Student: What surface does this antibody Fv cover on its target, an OsmC-like protein from the Bacteroidota/Chlorobiota group?

Tutor: A largely helical patch with an adjoining loop and strands, where many charged side chains surround a few hydrophobic ones. Every structure here, and every verdict on whether a mutation helps or hurts binding, is computed rather than measured.

Student: Here are the sequences, numbered sequentially along each chain.

Target: MRMHLSIEQINDAVQFRGTNGDHDVTIASTGDQEGLSPMEMAALSVVGCSSIDLLTILEKQKQTVDDFHAEIDGTRAEEPPRVFTDLHLHYRLDGDVAPDKVRRAINLSLDKYCSVSNMVDQTATITFAFTVNGEQYEQDEQSPVGD

Starting design: VH: EVQLVQSGPELKKPGASVKVSCKASGYTSTRGGTNWVRQAPGQGLEWMGWINSRTGEPTYADDFKGRFVFSLDTSVSTAYLQISSLKAEDTAVYYCERLDSPDNWGQGTLVTVSS VL: DIQVTQSPSSLSASVGDRVTITCITSTDDFDFLNWYQQKPGKVPKLLISGATDLQPGVPSRFSGSGSGTDFTLTISSLQPEDVATYYCLQDDYYLDTFGQGTKVEIK

Modelled complex:
């Protein structure tokens, strides 16, 4: 299905308002302006897309997530066009949630269902870690006993 | 502890409609969804689809797109399965299962379609 | 389309025998595979989630193993109360798919 968005310049400082007709975002050209840069928006779309998948998969797996937080750290190539080379996601979950199911859900999202990460992983290495109830887990770590 | 109670058995003629209810009682979460599962007499379990209780959005397995409609009434903690234009092959037990609990099935509702 | 092939379709074993039931899926969905037991005239009961996770209250003679597309339910020592039909279910993001079922009898 076709998607339509537009931007318009909102000041002489080269700042844009982006819209899908119903909702707006502010696009910034520098870090001093209100809004996000295009590369920040790209990174945010990766963690946002995968987080939506993660929460949906965990619900279907009968896991109870009480609180959710996620962050992403991006590294760009030094030379133009300065694409992302590495993106690292960290998910934080509190609730009645098994760490093995979280790891499996993140992998299922990033490998198969997250369209944004599958586009981005053509040029960037995507890695993750996660925290469940205050305890940190790694992408390739064997599951702890229990839970 | 959540219990699921389904509406009683139904005897229908071909071409009629039926609406099966699945009511949750006790302490319940508004999170998660409801699965619907069919089992024809002497046959295996068949996943029909689910409905997201937060958004109200249903998802149907391919064989159940069309005559089968899932809905919710959150004010009474009840999920519904409606089957229109009933056919003899719709004769089955219909189960609901909540996704916000590890293993919580309704007792099943027998729908019999015969002329 | 996801295919889930369960075997055997039926089996007969003696009390105390080790019983294995296999489930082969057409796609690798990171081991989101469940095993259910349905005793005659009863509602289905979840035994194992996530391929290996035994549910509370399920006897320890039941175990799940496998990964990727090949999964096994094992009953280490069959008991009379284990007479039932067993189903695997692959739980994918969009769709779930039951195996055809395995009827287990005592003989």
């Amino acid at each position: 299905m076709r998607m339509h968005l537009s931007i318009e310049q909102i000041n002489d400082a080269v700042q844009f308002r982006g819209t899908n007709g119903d909702h707006d975002v502010t696009i910034a050209s520098t870090g001093d302006q209100e809004g996000l840069s295009p590369m920040e928006m790209a990174a945010l779309s990766v963690v946002g897309c995968s987080s939506i998948d993660l929460l949906t998969i965990l619900e279907k797996q009968k896991q109870t997530v009480d609180d959710f937080h996620a962050e992403i750290d991006g590294t760009r190539a030094e030379e133009p066009p300065r694409v992302f080379t590495d993106l690292h996601l960290h998910y934080r979950l509190d609730g009645d949630v098994a760490p093995d199911k979280v790891r499996r859900a993140i992998n299922l999202s990033l490998d198969k269902y997250c369209s944004v990460s599958n586009m981005v992983d053509q040029t960037a290495t995507i890695t993750f870690a996660f925290t469940v109830n205050g305890e940190q887990y790694e992408q390739d770590e064997q599951s702890p006993v229990g839970d | 502890e959540v219990q699921l109670v389904q509406s009683g058995p139904e005897l229908k003629k071909p071409g009629a409609s039926v609406k099966v209810s699945c009511k949750a009682s006790g302490y319940t979460s508004t999170r998660g969804g409801t699965n619907w599962v069919r089992q024809a007499p002497g046959q295996g379990l068949e996943w029909m689809g689910w409905i997201n209780s937060r958004t109200g959005e249903p998802t149907y397995a391919d064989d159940f797109k069309g005559r089968f409609v899932f809905s919710l009434d959150t004010s009474v903690s009840t999920a519904y399965l409606q089957i229109s234009s009933l056919k003899a092959e719709d004769t089955a037990v219909y189960y609901c299962e909540r996704l916000d609990s590890p293993d919580n099935w309704g007792q099943g509702t027998l729908v019999t379609v015969s002329s | 389309d996801i295919q889930v092939t369960q075997s055997p379709s039926s089996l007969s074993a003696s009390v105390g025998d080790r019983v294995t039931i296999t489930c082969i899926t057409s796609t690798d969905d990171f081991d989101f595979l469940n095993w259910y037991q349905q005793k005659p005239g009863k509602v289905p009961k979840l035994l194992i989630s996530g391929a290996t996770d035994l549910q509370p209250g399920v006897p320890s003679r039941f175990s799940g193993s496998g990964s990727g597309t090949d999964f096994t339910l094992t009953i280490s020592s069959l008991q009379p109360e284990d007479v039932a039909t067993y189903y695997c279910l692959q739980d994918d993001y969009y769709l779930d798919t039951f195996g055809q079922g395995t009827k287990v009898e005592i003989k």

With this design as the reference, are VH Arg54→Thr and VL Phe32→Val predicted to strengthen or weaken binding?

Tutor: To weaken it, and the candidate has no reliable pose. In the reference, VH Arg54 in CDR-H2 forms a salt bridge with target Glu59, while VL Phe32 in CDR-L1 lies against a patch including target Ile57, Gln61 and Leu108. Threonine lacks the charge and valine the reach, so either could be responsible.

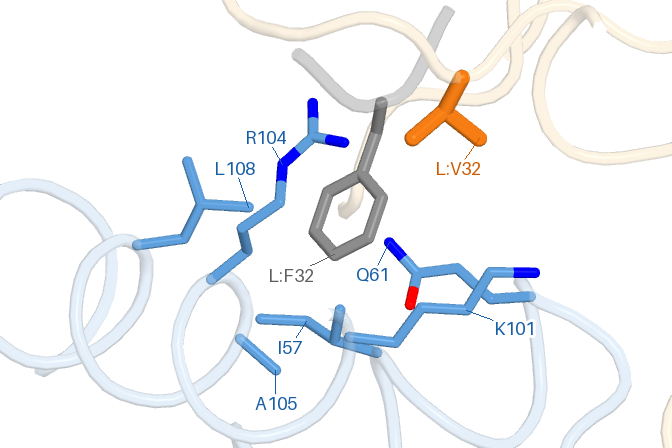
VL Phe32→Val near target Ile57, Gln61, Arg104 and Leu108, with the old side chain gray, the new one orange and target residues blue. These views use one predicted model apiece and draw its polar contacts as dashes; the text follows the consensus of the predictions, so the two can differ.

Student: Would VH Arg31→Asp and Pro102→Tyr, with VL Phe30→Leu and Asp91→Tyr, compromise the hold?

Tutor: Likely so, with no dependable pose. VH Arg31 in CDR-H1 pairs with target Asp66, which aspartate might repel. The other mutations disturb VH Pro102's backbone hydrogen bond to target Lys62, VL Phe30's packing on target Leu108 and VL Asp91's salt bridge to target Lys60. None can be blamed alone.

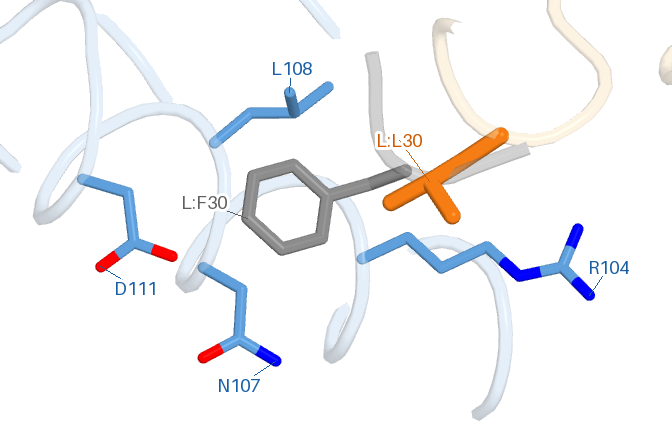
VL Phe30→Leu near target Arg104, Asn107, Leu108 and Asp111.

Student: I'm curious whether VH Arg31→Lys and Trp50→Tyr, with VL Tyr94→Asp, leave the target bound more firmly.

Tutor: No, less firmly in the prediction, and the pose is uncertain. Lysine keeps the charge facing target Asp66. However, VH Trp50 rests on target Lys60 and VL Tyr94 on target Tyr113, so shrinking one ring and removing the other may cost packing.

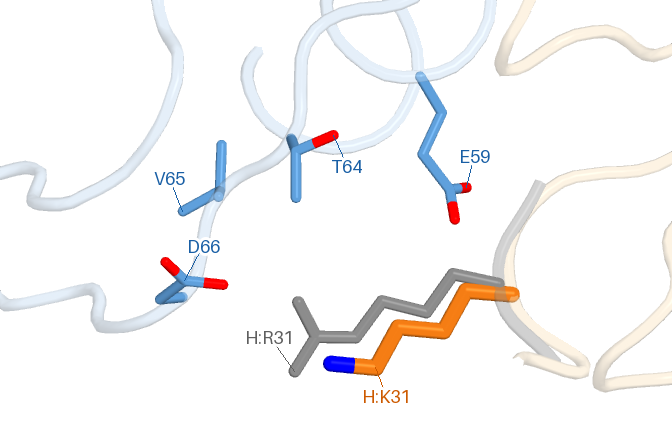
VH Arg31→Lys, laid onto the reference pose, near target Val65 and Asp66.

Student: What is the net effect of VL Phe32→Leu and Asp92→Asn?

Tutor: A predicted loss, without a trustworthy pose. VL Asp92 in CDR-L3 hydrogen-bonds to target Tyr113, as asparagine could in principle. Leucine, like valine earlier, may cover the patch around target Ile57 less well than a flat ring, though neither change appears alone.

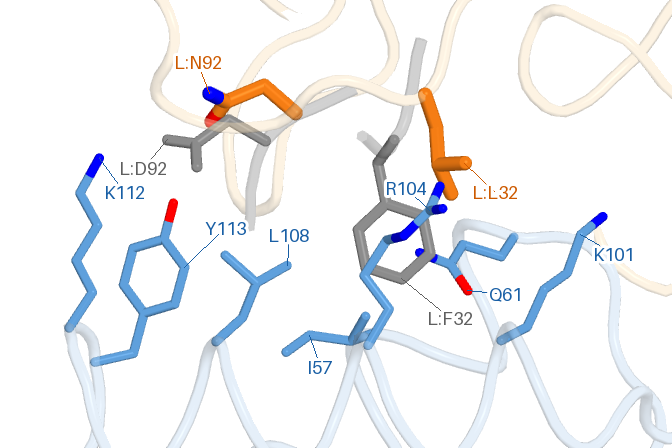
VL Phe32→Leu and Asp92→Asn near target Ile57, Leu108 and Tyr113.

Student: Identify the impact of VL Phe30→Leu and Asp96→Leu.

Tutor: Computed binding strength decreases, and no convincing pose emerges. VL Phe30 packs against target Asn107, Leu108 and Asp111, and VL Asp96 in CDR-L3 pairs with target Lys60. Leucine offers less surface at the first position and no polar partner at the second.

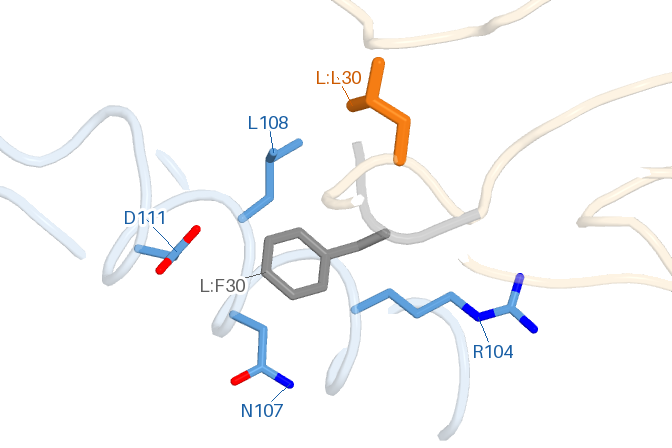
VL Phe30→Leu, laid onto the reference pose, near target Asn107, Leu108 and Asp111.

Student: Is the candidate with VH Arg54→Asp, Arg98→Ser and Leu99→Phe, plus VL Gly50→Arg, worse than the reference?

Tutor: Yes, it is predicted to be worse, with its pose unresolved. The CDR-H3 residues VH Arg98 and Leu99 only graze the target. Charge may matter more: aspartate would face target Glu59, and arginine would sit where the VL Gly50 backbone bonds to target Arg104.

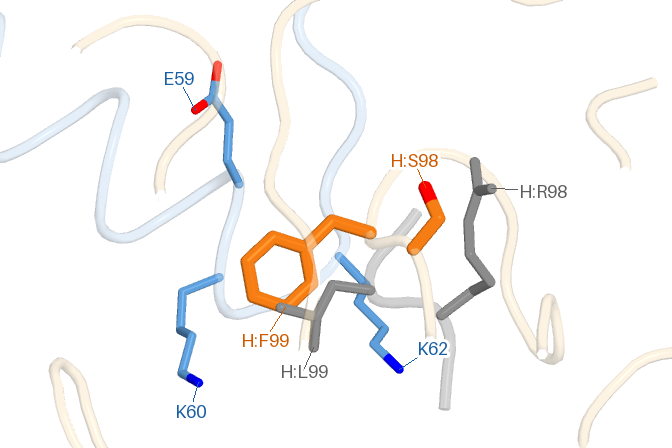
VH Leu99→Phe and Arg98→Ser near target Glu59, Lys60 and Lys62.

Student: Should VL Asp28→Glu and Tyr94→Asn strengthen or weaken binding?

Tutor: They are predicted to weaken it, leaving no credible pose. VL Asp28 in CDR-L1 just brushes target Lys112, and glutamate keeps its charge. Losing the ring that lies on target Tyr113 seems the likelier cause.

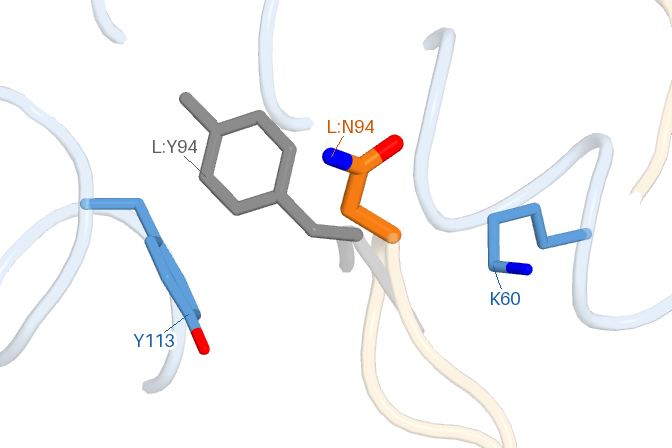
VL Tyr94→Asn, laid onto the reference pose, near target Lys60 and Tyr113.

Student: Would VH Ser29→His, Asp100→Ser and Ser101→Arg compromise the hold?

Tutor: Unlikely; the predicted hold is far tighter, and this becomes the reference. In CDR-H3, VH Ser101 hardly reaches target Lys62, whereas arginine packs on it and forms a salt bridge with target Asp96. VH Ser100 gains a glancing contact with that lysine, and VH position 29 makes no lasting contact before or after. The arginine is the plausible contributor, though it is not isolated.

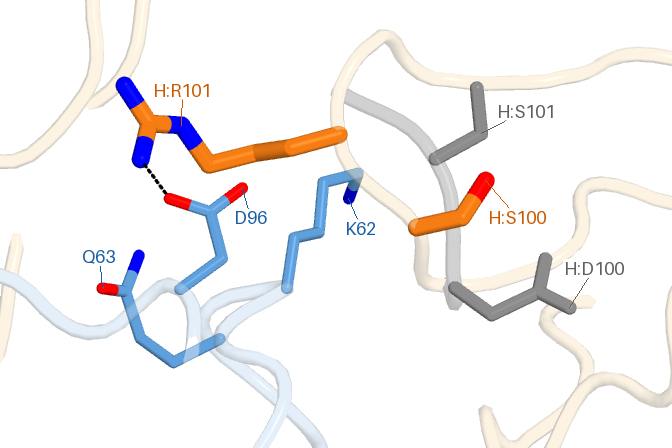
VH Ser101→Arg and Asp100→Ser near target Lys62, Gln63 and Asp96.

Student: Do VH Gly33→Asn and VL Asp91→Glu leave the target bound more firmly?

Tutor: No, less firmly in the model, and in a different pose. VH position 33 in CDR-H1 trades its backbone bond with target Glu59 for bonds to target Lys62, Thr64 and Asp96. VL position 91 leaves target Lys60 and Gln61 for target Lys101. New contacts need not make up for the arrangement they replace.

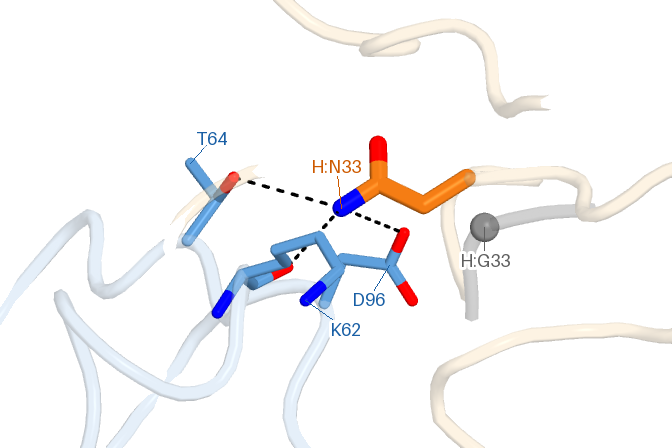
VH Gly33→Asn, with the old binder laid onto the new pose, near target Lys62, Thr64 and Asp96.

Student: What is the net effect of VH Pro102→Asp and VL Asp91→Tyr?

Tutor: A predicted gain, so both carry into the new reference. The tyrosine, in CDR-L3, gives up a salt bridge to target Lys60 and a hydrogen bond to target Gln61, and packs against the lysine, whose long hydrocarbon stem suits a ring. VH position 102 has no steady contact either way, but neighboring VH Asp103 gains a salt bridge to target Lys62, and VH Arg101 a backbone bond to it. The same tyrosine appears in an earlier, weaker candidate, so context seems to matter.

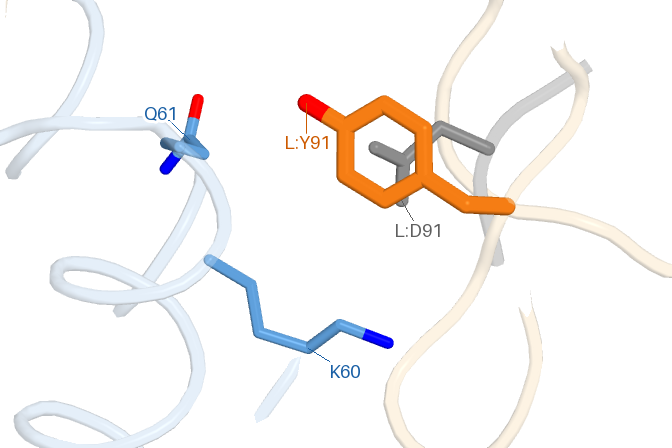
VL Asp91→Tyr near target Lys60 and Gln61.

Student: Identify the impact of VH Arg54→Tyr and Asp103→Leu, with VL Gly50→Arg and Asp92→Leu.

Tutor: Predicted binding strength falls sharply, and no pose is reliable. Leucine cannot keep VH Asp103's salt bridge to target Lys62, one possible cause. VH Arg54, now contacting target Leu55 and the Val65 backbone, is also gone, and VL Asp92's backbone bond to target Lys60 is at risk. VL Gly50 makes little contact here.

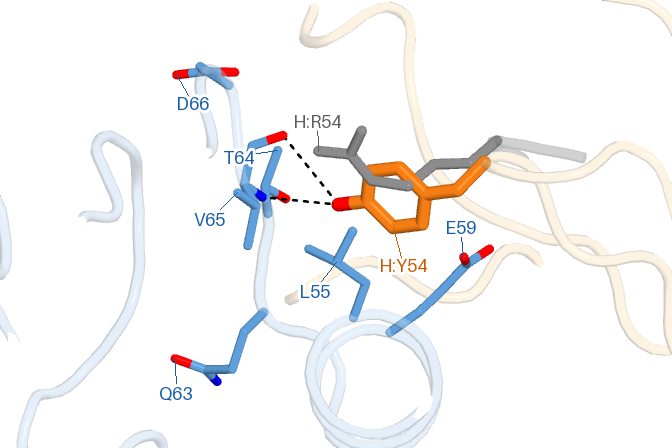
VH Arg54→Tyr near target Leu55, Glu59 and Val65.

Student: Is the candidate with VH Arg54→His and VL Asn34→Asp, Leu95→Phe and Asp96→Ser worse than the reference?

Tutor: No, it is predicted to be better and becomes the reference. VL Asp34 in CDR-L1 turns a faint contact with target Lys62 into a salt bridge, and framework VL Tyr36 gains a hydrogen bond there. At target Lys60, VL Phe95 adds a backbone bond and VL Ser96 replaces the salt bridge with a hydrogen bond. VH His54 loses the bond to target Val65 but packs on target Leu55 and Glu59. Fuller polar pairing of the lysines may explain the gain, though the credit cannot be divided.

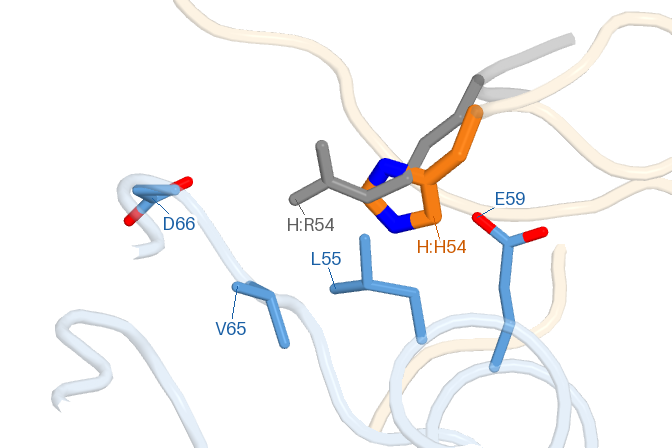
VH Arg54→His near target Leu55, Glu59 and Val65.

Student: Are VH Ser53→Tyr and Ser100→Phe, with VL Tyr93→Met, expected to strengthen or weaken binding?

Tutor: To weaken it greatly, in a shifted pose. VH Ser53 in CDR-H2 loses its hydrogen bonds to target Glu59, and neither new ring makes steady contact. Methionine keeps the packing of VL Tyr93 in CDR-L3 and adds backbone bonds, but loses the hydrogen bond to target Asp53. Both acids may need a well-placed hydroxyl.

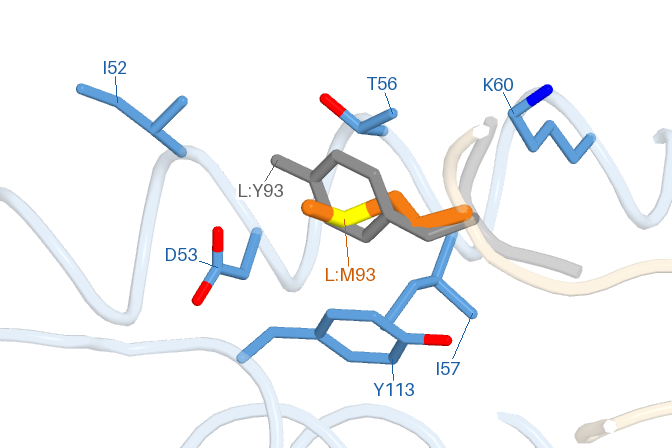
VL Tyr93→Met near target Asp53, Thr56, Ile57 and Tyr113.

Student: Would VH Gly33→Asp, with VL Ser49→Asn, Gly50→Asn and Phe95→Tyr, compromise the hold?

Tutor: Yes, likely, and the pose shifts. VH Asp33 keeps the backbone bond to target Glu59 but brings a like charge close. VL Tyr95 loses the bond to target Lys60, and VL Asn50 touches only lightly. A new hydrogen bond from VL Asn49 to target Lys101 apparently does not compensate.

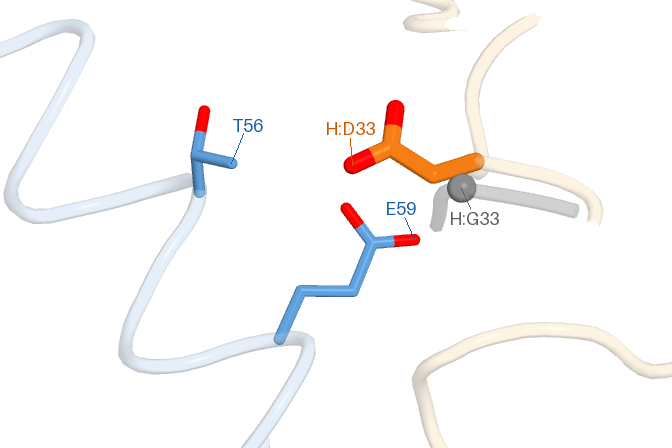
VH Gly33→Asp, with the old binder laid onto the new pose, near target Thr56 and Glu59.

Student: Do VH Leu99→Ile, with VL Tyr93→Phe and Phe95→Ile, leave the target bound more firmly?

Tutor: No, far less firmly in the prediction. VL Phe93 preserves the packing but lacks the hydroxyl for target Asp53, and VL Ile95 loses the backbone bond to target Lys60. VH Ile99 still packs on target Lys62, yet that lysine loses its bonds to VH Glu97 and VL Tyr36. Small changes seem to unsettle a shared network.

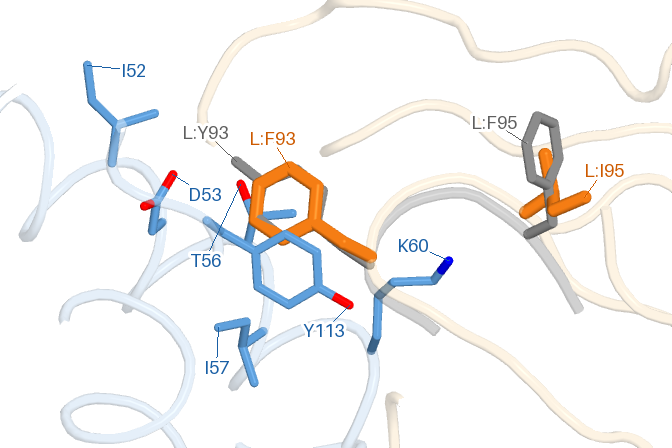
VL Tyr93→Phe and Phe95→Ile near target Asp53, Ile57, Lys60 and Tyr113.

Student: Which design comes out best?

Tutor: The one carrying VH Ser29→His, Arg54→His, Asp100→Ser, Ser101→Arg and Pro102→Asp, with VL Asn34→Asp, Asp91→Tyr, Leu95→Phe and Asp96→Ser. It is predicted to bind far better than the start, with a confidently modelled interface.

Final design: VH: EVQLVQSGPELKKPGASVKVSCKASGYTHTRGGTNWVRQAPGQGLEWMGWINSHTGEPTYADDFKGRFVFSLDTSVSTAYLQISSLKAEDTAVYYCERLSRDDNWGQGTLVTVSS VL: DIQVTQSPSSLSASVGDRVTITCITSTDDFDFLDWYQQKPGKVPKLLISGATDLQPGVPSRFSGSGSGTDFTLTISSLQPEDVATYYCLQYDYYFSTFGQGTKVEIK

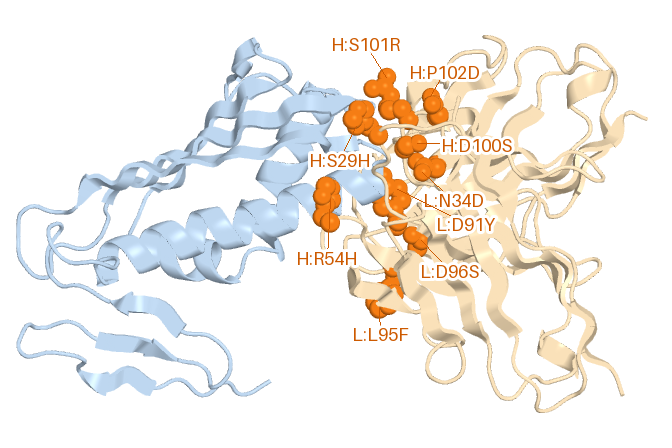
The whole final complex, with the target pale blue, the binder pale orange and side chains that differ from the start as orange spheres.

Student: So what does this target want from a binder?

Tutor: The predictions favor surrounding its two central lysines. Target Lys62 takes acids at VH 97 and VL 34, a hydroxyl at VL 36 and packing from VH Leu99. Target Lys60 takes rings at VH 50 and VL 91, with hydrogen bonds from VL Ser96 and the backbone of VL 92 and 95.

Around them, the predictions favor arginine at VH 101 for target Asp96, small residues at VH 33 and 53 beside target Glu59, and acids at VL 29 and 31 for target Lys112 and Arg104. Aromatics at VL 32, 93 and 94 cover target Ile57, Leu108 and Tyr113, with the VL Tyr93 hydroxyl reaching target Asp53.

They disfavor shrinking those aromatics, removing that hydroxyl, placing acid or bulk against target Glu59, and taking polar partners from target Lys62. Because the mutations come in groups, each preference remains an inference.